Designing a minibinder against a Streptomyces septum formation-related domain-containing protein

Target sequence: MPSLPSDLPTGLVPSDLRSLFPSLADDEVPYYLLRKGDCFDTDDALPGQAARRECTQPHDAEVVKVSELNGTYTTEAALKKAASALCKAPLEQKASYQAAGTVRETLVQYPDTGSYETGVDKVACSLAAGAGKGTHKLTGPLK

Starting binder sequence: GVQAFLRVEPEPGNRVSFFVFLFDPERERALSFHNSVEVPESEIEYVRDLIREEFERQKQEFIEKVRQ

A model of the two together, with the target as the first chain:
Amino acid sequence: MPSLPSDLPTGLVPSDLRSLFPSLADDEVPYYLLRKGDCFDTDDALPGQAARRECTQPHDAEVVKVSELNGTYTTEAALKKAASALCKAPLEQKASYQAAGTVRETLVQYPDTGSYETGVDKVACSLAAGAGKGTHKLTGPLK
Amino acid sequence: GVQAFLRVEPEPGNRVSFFVFLFDPERERALSFHNSVEVPESEIEYVRDLIREEFERQKQEFIEKVRQ
Repeated sequence: MPSLPSDLPTGLVPSDLRSLFPSLADDEVPYYLLRKGDCFDTDDALPGQAARRECTQPHDAEVVKVSELNGTYTTEAALKKAASALCKAPLEQKASYQAAGTVRETLVQYPDTGSYETGVDKVACSLAAGAGKGTHKLTGPLK
Repeated sequence: GVQAFLRVEPEPGNRVSFFVFLFDPERERALSFHNSVEVPESEIEYVRDLIREEFERQKQEFIEKVRQ
């Protein structure tokens, strides 16, 4: 295979393709190993990973419920819709017990179509301090 | 064994998107994500080949990392 087009300087070849592949941290596990009550930090580059934390230490989120998908889903939209439906009631109920401003977002972790085809069927439903804001953390277990 | 899957799709607007899935069920470790890269239209096939080559490197690195 030719390694470079003849019309481009070598310095314009994407030398950072490796940078498009996020690194797996040593303390990260896939989300489907999480259990109800596990506290964890999220990884924005790898949304399906989690770094477990002690719930009394700062953390991004806590798992409220783990469920399983058991239908036929062939699109990302269908998987997202099914996972969100499994999480809606348990997350709303759990959120209703939390002090104002503590929990600002929900987090639903589910397989993409490729992962689902390989047998990953777990959905983790979590409450989060504020995924996407960067600085707000939970500092204890959910009520 | 390690399950490995790569999907690469050209997209409108001089982009190539790709999906990576690496999973070791015995060690319960995984690396899965989507990403994309801006690519001149004339280089789309070349960049697809580069992504496939890097995927194979990443697959070997994943296998070695999870053995530890």

All structures and binding effects described here are computed, not measured.

With the starting binder as the reference, what do R29N and E61D do? Binder Arg29 grazes the target loop around Asp26, and Glu61 forms a salt bridge with target Arg18. Predicted binding is weaker. No reliable pose emerges, so the idea that these shorter side chains cannot reach their partners remains a guess.

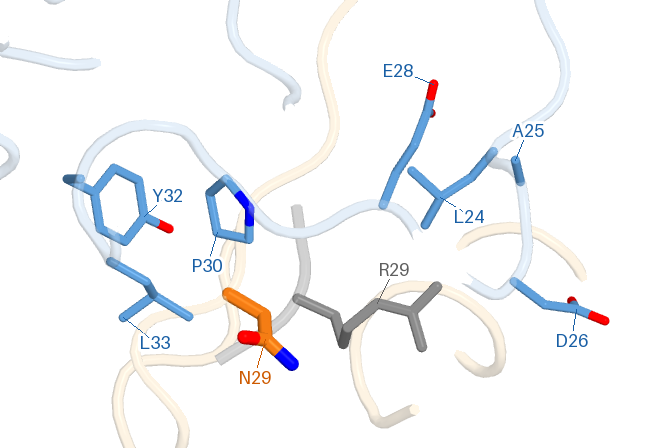
R29N, with the variant overlaid on the reference pose, shows the old side chain in gray, the new in orange and target residues, including Leu24 and Asp26, in blue. Each close-up shows one of several predicted models, with close polar atoms joined by dashes; some don't hold up in repeat predictions, and the text doesn't count them.

How does the binder respond to F21E with F23Y? Its Phe21 rests on target Thr118 and Val120, and its Phe23 on target Tyr32. Predicted binding is about the same. Both new side chains only brush the target, while binder Tyr46 picks up target Pro9. Either the lost packing matters little here or something offsets it.

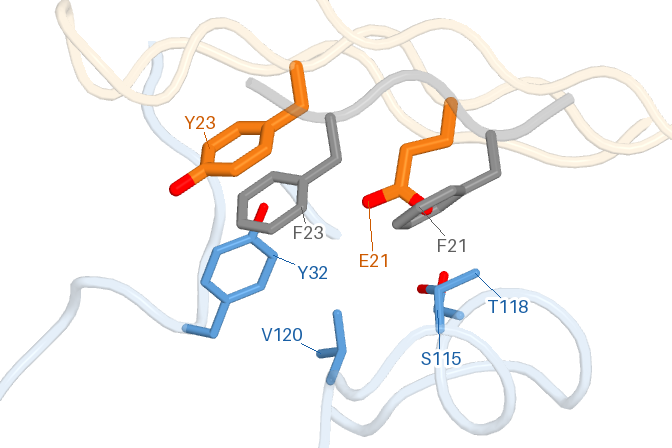
F21E and F23Y are shown with target Tyr32, Ser115, Thr118 and Val120.

What follows from adding two hydroxyls, through F19Y and F62Y? Binder Phe19 lies against target Asp112 and Gly114, and Phe62 against target Leu24. The result is a large predicted loss. Burying a hydroxyl without a partner can be costly, but with no dependable pose, the cause stays open.

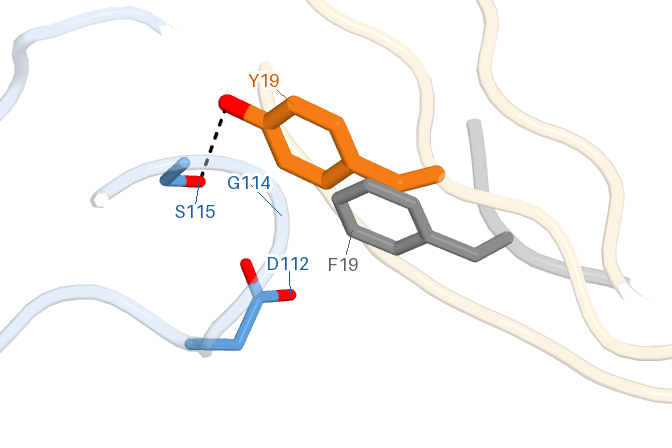
F19Y is shown with target Asp112, Gly114 and Ser115.

What about F21R with A30G? Binder Phe21 contacts target Thr118 and Val120, while Ala30 touches target Pro30 and makes a backbone hydrogen bond to target Gln49. Predicted binding is much stronger, and this variant becomes the reference. Arg21 still packs on Val120 and adds a hydrogen bond to target Tyr32, Gly30 keeps the backbone bond, and binder Phe23 gains target Leu33. Arginine may suit this spot by pairing a greasy stem with a polar tip, though neither change is tested alone.

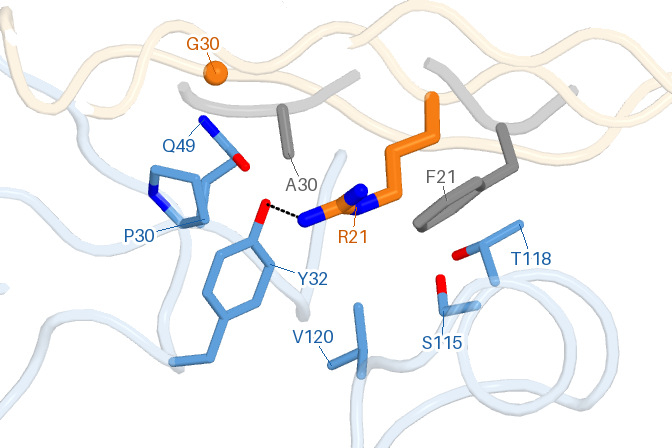
F21R and A30G are shown with target Pro30, Tyr32, Gln49 and Val120.

How does this reference take F23Y and E28G? Binder Phe23 now sits against target Pro30, Tyr32 and Leu33, and binder Glu28 also meets Leu33. Predicted binding is much weaker. Tyr23 loses Pro30, Gly28 hardly reaches the target, and binder Arg29 leaves target Leu24. F23Y appeared earlier without a net loss, so glycine's flexibility or the altered surroundings may be responsible.

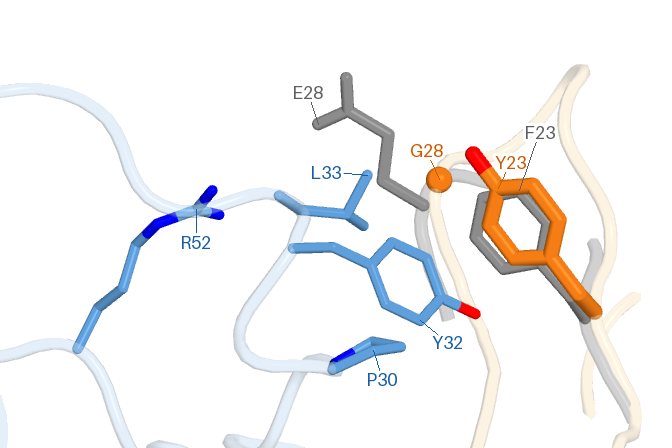
F23Y and E28G are shown with target Pro30, Tyr32 and Leu33.

What is the effect of F33L and E43S? Binder Phe33 packs against target Phe21 and Pro22, and Glu43 against target Val13. Together they bring a predicted loss. Leu33 keeps both partners and adds target Leu46, but Ser43 leaves Val13, as do binder Tyr46 and Val47. New contacts around target Pro9 apparently fail to make up for that, or for the missing ring.

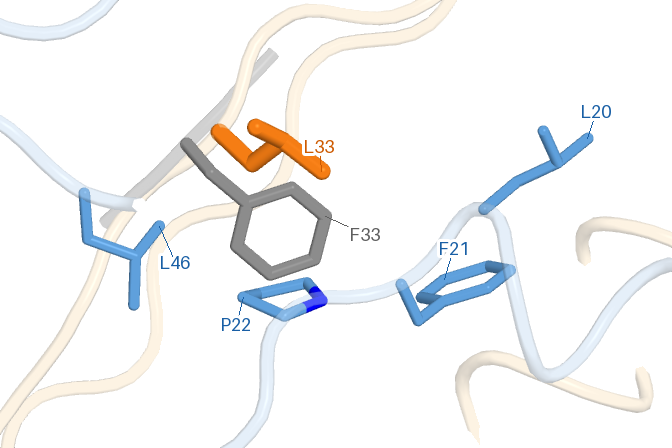
F33L is shown with target Phe21, Pro22 and Leu46.

How do L31I and K65Y compare with the reference? Binder Leu31 touches target Pro22 and Gln49, while Lys65 hydrogen-bonds to the backbone of target Leu24 and forms a salt bridge with target Asp26. Predicted binding is weaker. Ile31 trades Gln49 for target Leu24 and Leu46, and Tyr65 hydrogen-bonds to Asp26 but cannot pair charges with it. That may matter, as may the binder's loosened hold on target Val13.

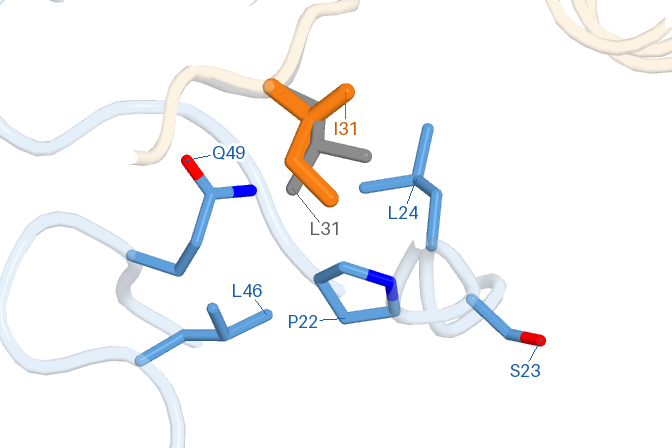
L31I is shown with target Pro22, Leu24, Leu46 and Gln49.

What happens when F19Y is paired with G30T? In this reference, binder Phe19 covers target Gly114 and Ser115, and Gly30 bonds through its backbone to target Gln49. The outcome is a predicted loss. Tyr19 hydrogen-bonds to target Asp112, and Thr30 to target Tyr32. However, binder Arg21 gives up Tyr32 for Ser115, Arg7 loses its salt bridge with target Glu117, and Phe5 leaves target Thr118. The new bonds seem to come at the expense of better contacts.

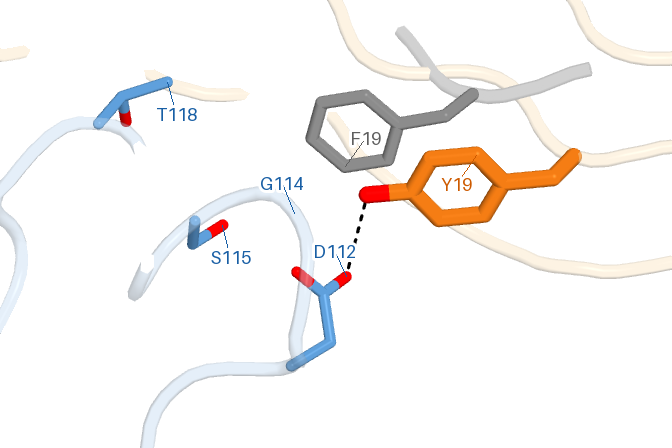
F19Y is shown with target Asp112, Gly114, Ser115 and Thr118.

Where do I51F and K65R leave the binder? Its Ile51 packs on target Leu17, and Lys65 engages target Leu24 and Asp26. Predicted binding comes out weaker. Arg65 preserves the hydrogen bond and salt bridge, and Phe51 adds target Leu20, but binder Asn35 stops packing on Leu20. The larger ring may crowd its neighbors.

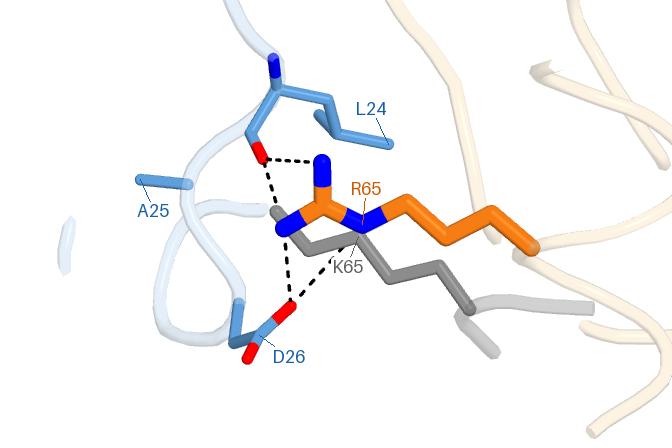
K65R is shown with target Leu24, Ala25 and Asp26.

What comes of F23V and F55R? Binder Phe23 contacts target Pro30, Tyr32 and Leu33, and Phe55 rests on target Phe21. The predicted loss is large. The binder adopts a different pose, with Val23 just grazing target Asp112 and Arg55 making no lasting contact. Removing rings from two separate hydrophobic patches probably undermines the original fit.

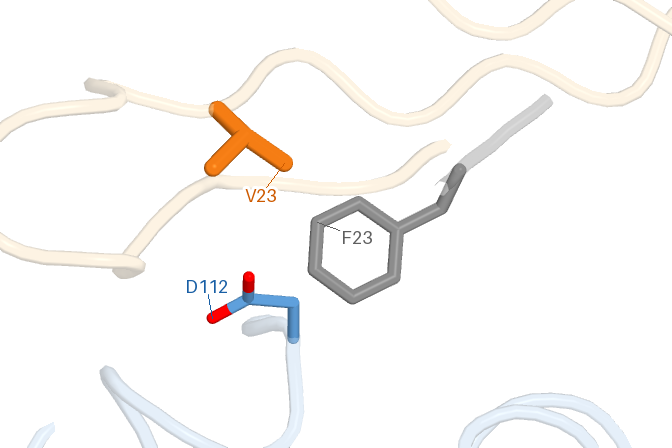
F23V is shown near target Asp112, with the reference binder overlaid on the variant's pose.

How does F19Y fare alongside E28L? Binder Phe19 lies over target Gly114 and Ser115, and binder Glu28 against target Leu33. Predicted binding is weaker. The pose shifts, Leu28 makes only glancing contact, and Tyr19 again bonds to target Asp112. Binder Phe5, Arg7 and Arg21 lose the same contacts as with F19Y and G30T, which suggests that the shared tyrosine drives the rearrangement.

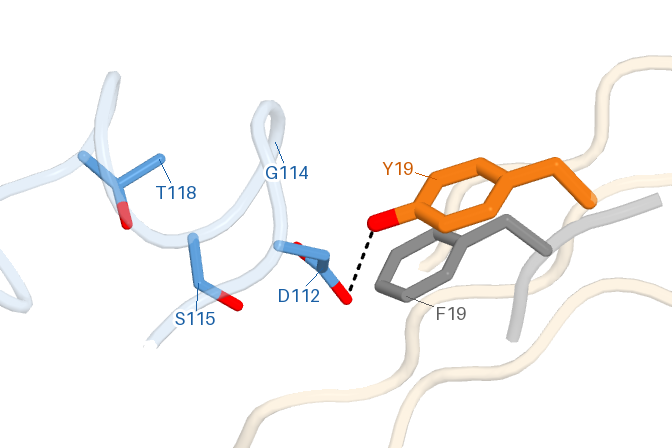
F19Y is shown beside target Asp112, Gly114, Ser115 and Thr118.

And what of F19I with V47P? Binder Phe19 touches target Gly114 and Ser115, and Val47 touches target Val13. This pair gives a predicted loss. Ile19 retains only Gly114, Pro47 moves to target Leu12, and binder Arg21 and Phe23 both lose target Tyr32. A flat ring may fit position 19 better, and proline may disturb the binder's helix.

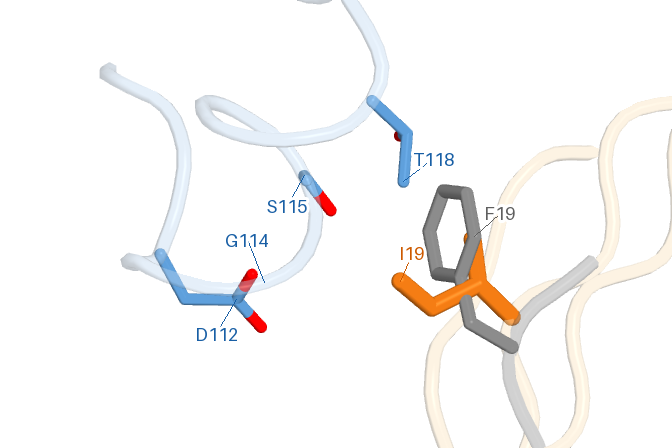
F19I is shown with target Asp112, Gly114, Ser115 and Thr118.

What do L22Y and E64R do, given that neither binder Leu22 nor Glu64 has a consistent target contact? They yield a predicted gain, and the variant becomes the reference. Tyr22 only skims target Phe21, and Arg64 stays clear, so their own contacts do not explain it. Elsewhere, binder Arg29 and Glu43 gain hydrogen bonds to the backbone of target Glu28 and Thr10, respectively, and Val47 moves from target Val13 to Leu12. The effect may be indirect.

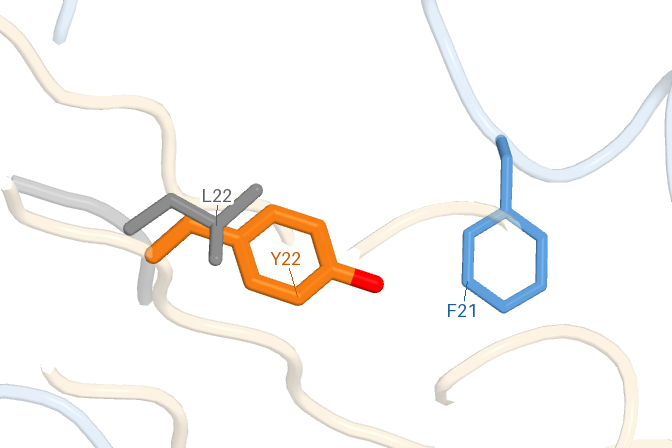
L22Y is shown with target Phe21.

How does this reference handle F18Y with E28L? Binder Phe18 packs against target Leu20 and Phe21, while binder Glu28 now only brushes target Val29 and Leu33. Predicted binding is much weaker. Leu28 remains peripheral. Tyr18 hydrogen-bonds to the backbone of Leu20, while binder Asn35 loses both its bond and its packing there. The hydroxyl plausibly displaces Asn35, although E28L may contribute.

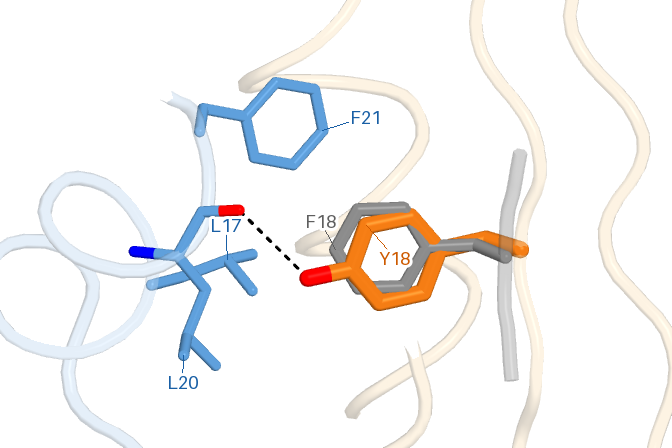
F18Y is shown with target Leu17, Leu20 and Phe21.

What results from F5E and R48M? Binder Phe5 leans on target Thr118, and Arg48 has no regular target partner. There is a predicted loss. Met48 makes no stable contact, Glu5 scarcely reaches Thr118, and binder Arg21 and Glu43 lose their hydrogen bonds to target Tyr32 and Thr10. Replacing a ring with an acid near target Glu117 may sacrifice packing and add repulsion.

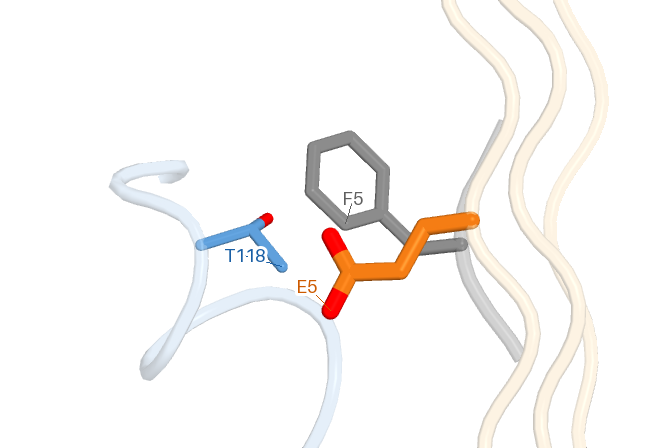
F5E is shown with target Thr118.

How do N35Q and F62N affect the complex? Binder Asn35 packs on target Leu20 and bonds to its backbone, while Phe62 contacts target Leu24. Predicted binding is far weaker, and no trustworthy pose is found. Glutamine may be too long for that bond, and both replacements tried for Phe62 add polarity beside a leucine, but neither explanation is isolated.

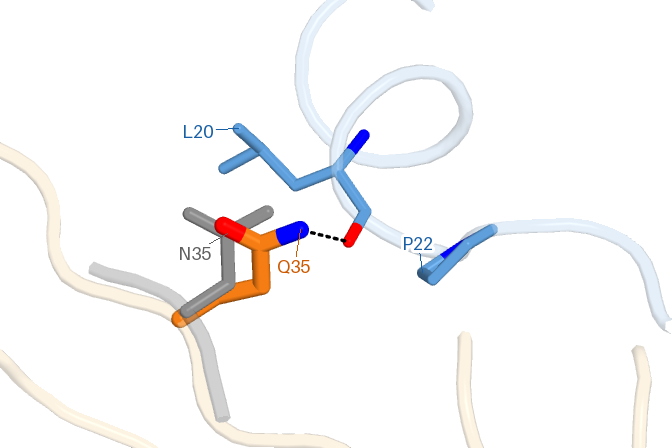
N35Q is shown with target Leu20 and Pro22.

What happens with V39K and E43L in a binder loop? Val39 has no persistent target contact, while Glu43 packs on target Thr10 and bonds to its backbone. A large predicted loss follows, with the pose left uncertain. A leucine side chain cannot form that bond, and lysine might unsettle the loop, but no dependable contacts are available to confirm either idea.

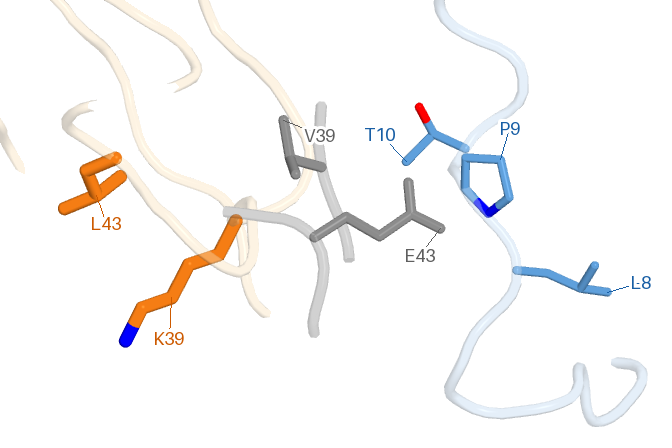
E43L and V39K are shown near target Leu8, Pro9 and Thr10, with the variant overlaid on the reference pose.

The best design overall carries F21R, A30G, L22Y and E64R, with a confidently modelled interface and much stronger predicted binding than the starting binder.

Its sequence is: GVQAFLRVEPEPGNRVSFFVRYFDPERERGLSFHNSVEVPESEIEYVRDLIREEFERQKQEFIRKVRQ

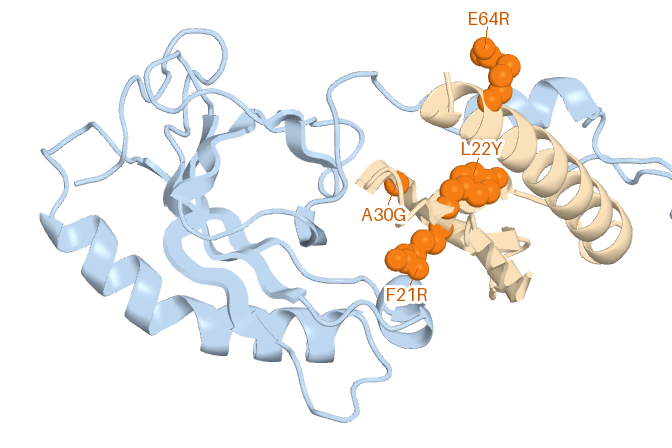
The whole complex shows the target in pale blue, the binder in pale orange and the changed side chains as orange spheres.

For this target, the predictions favor hydrophobic cover for its stretch from Leu12 to Leu24. Binder Phe18, Phe33 and Phe55 gather around target Phe21, Leu50 and Ile51 meet target Leu17, and Phe62 meets target Leu24. Elsewhere, they favor phenylalanine at binder positions 5, 19 and 23, facing target Thr118, Gly114 and Tyr32, respectively, with arginine at 21 and glycine at 30.

Polar contacts complete the modelled interface. Binder Arg29, Asn35 and Glu43 bond to the target backbone, while Arg7, Glu54 and Lys65 pair with target Glu117, Arg18 and Asp26, respectively. The predictions argue against tyrosine at binder positions 18 and 19, polar replacements for Phe5, Phe55 or Phe62, and new hydrogen bonds that displace existing ones. Because every variant combines two changes, these preferences for individual positions remain inferences.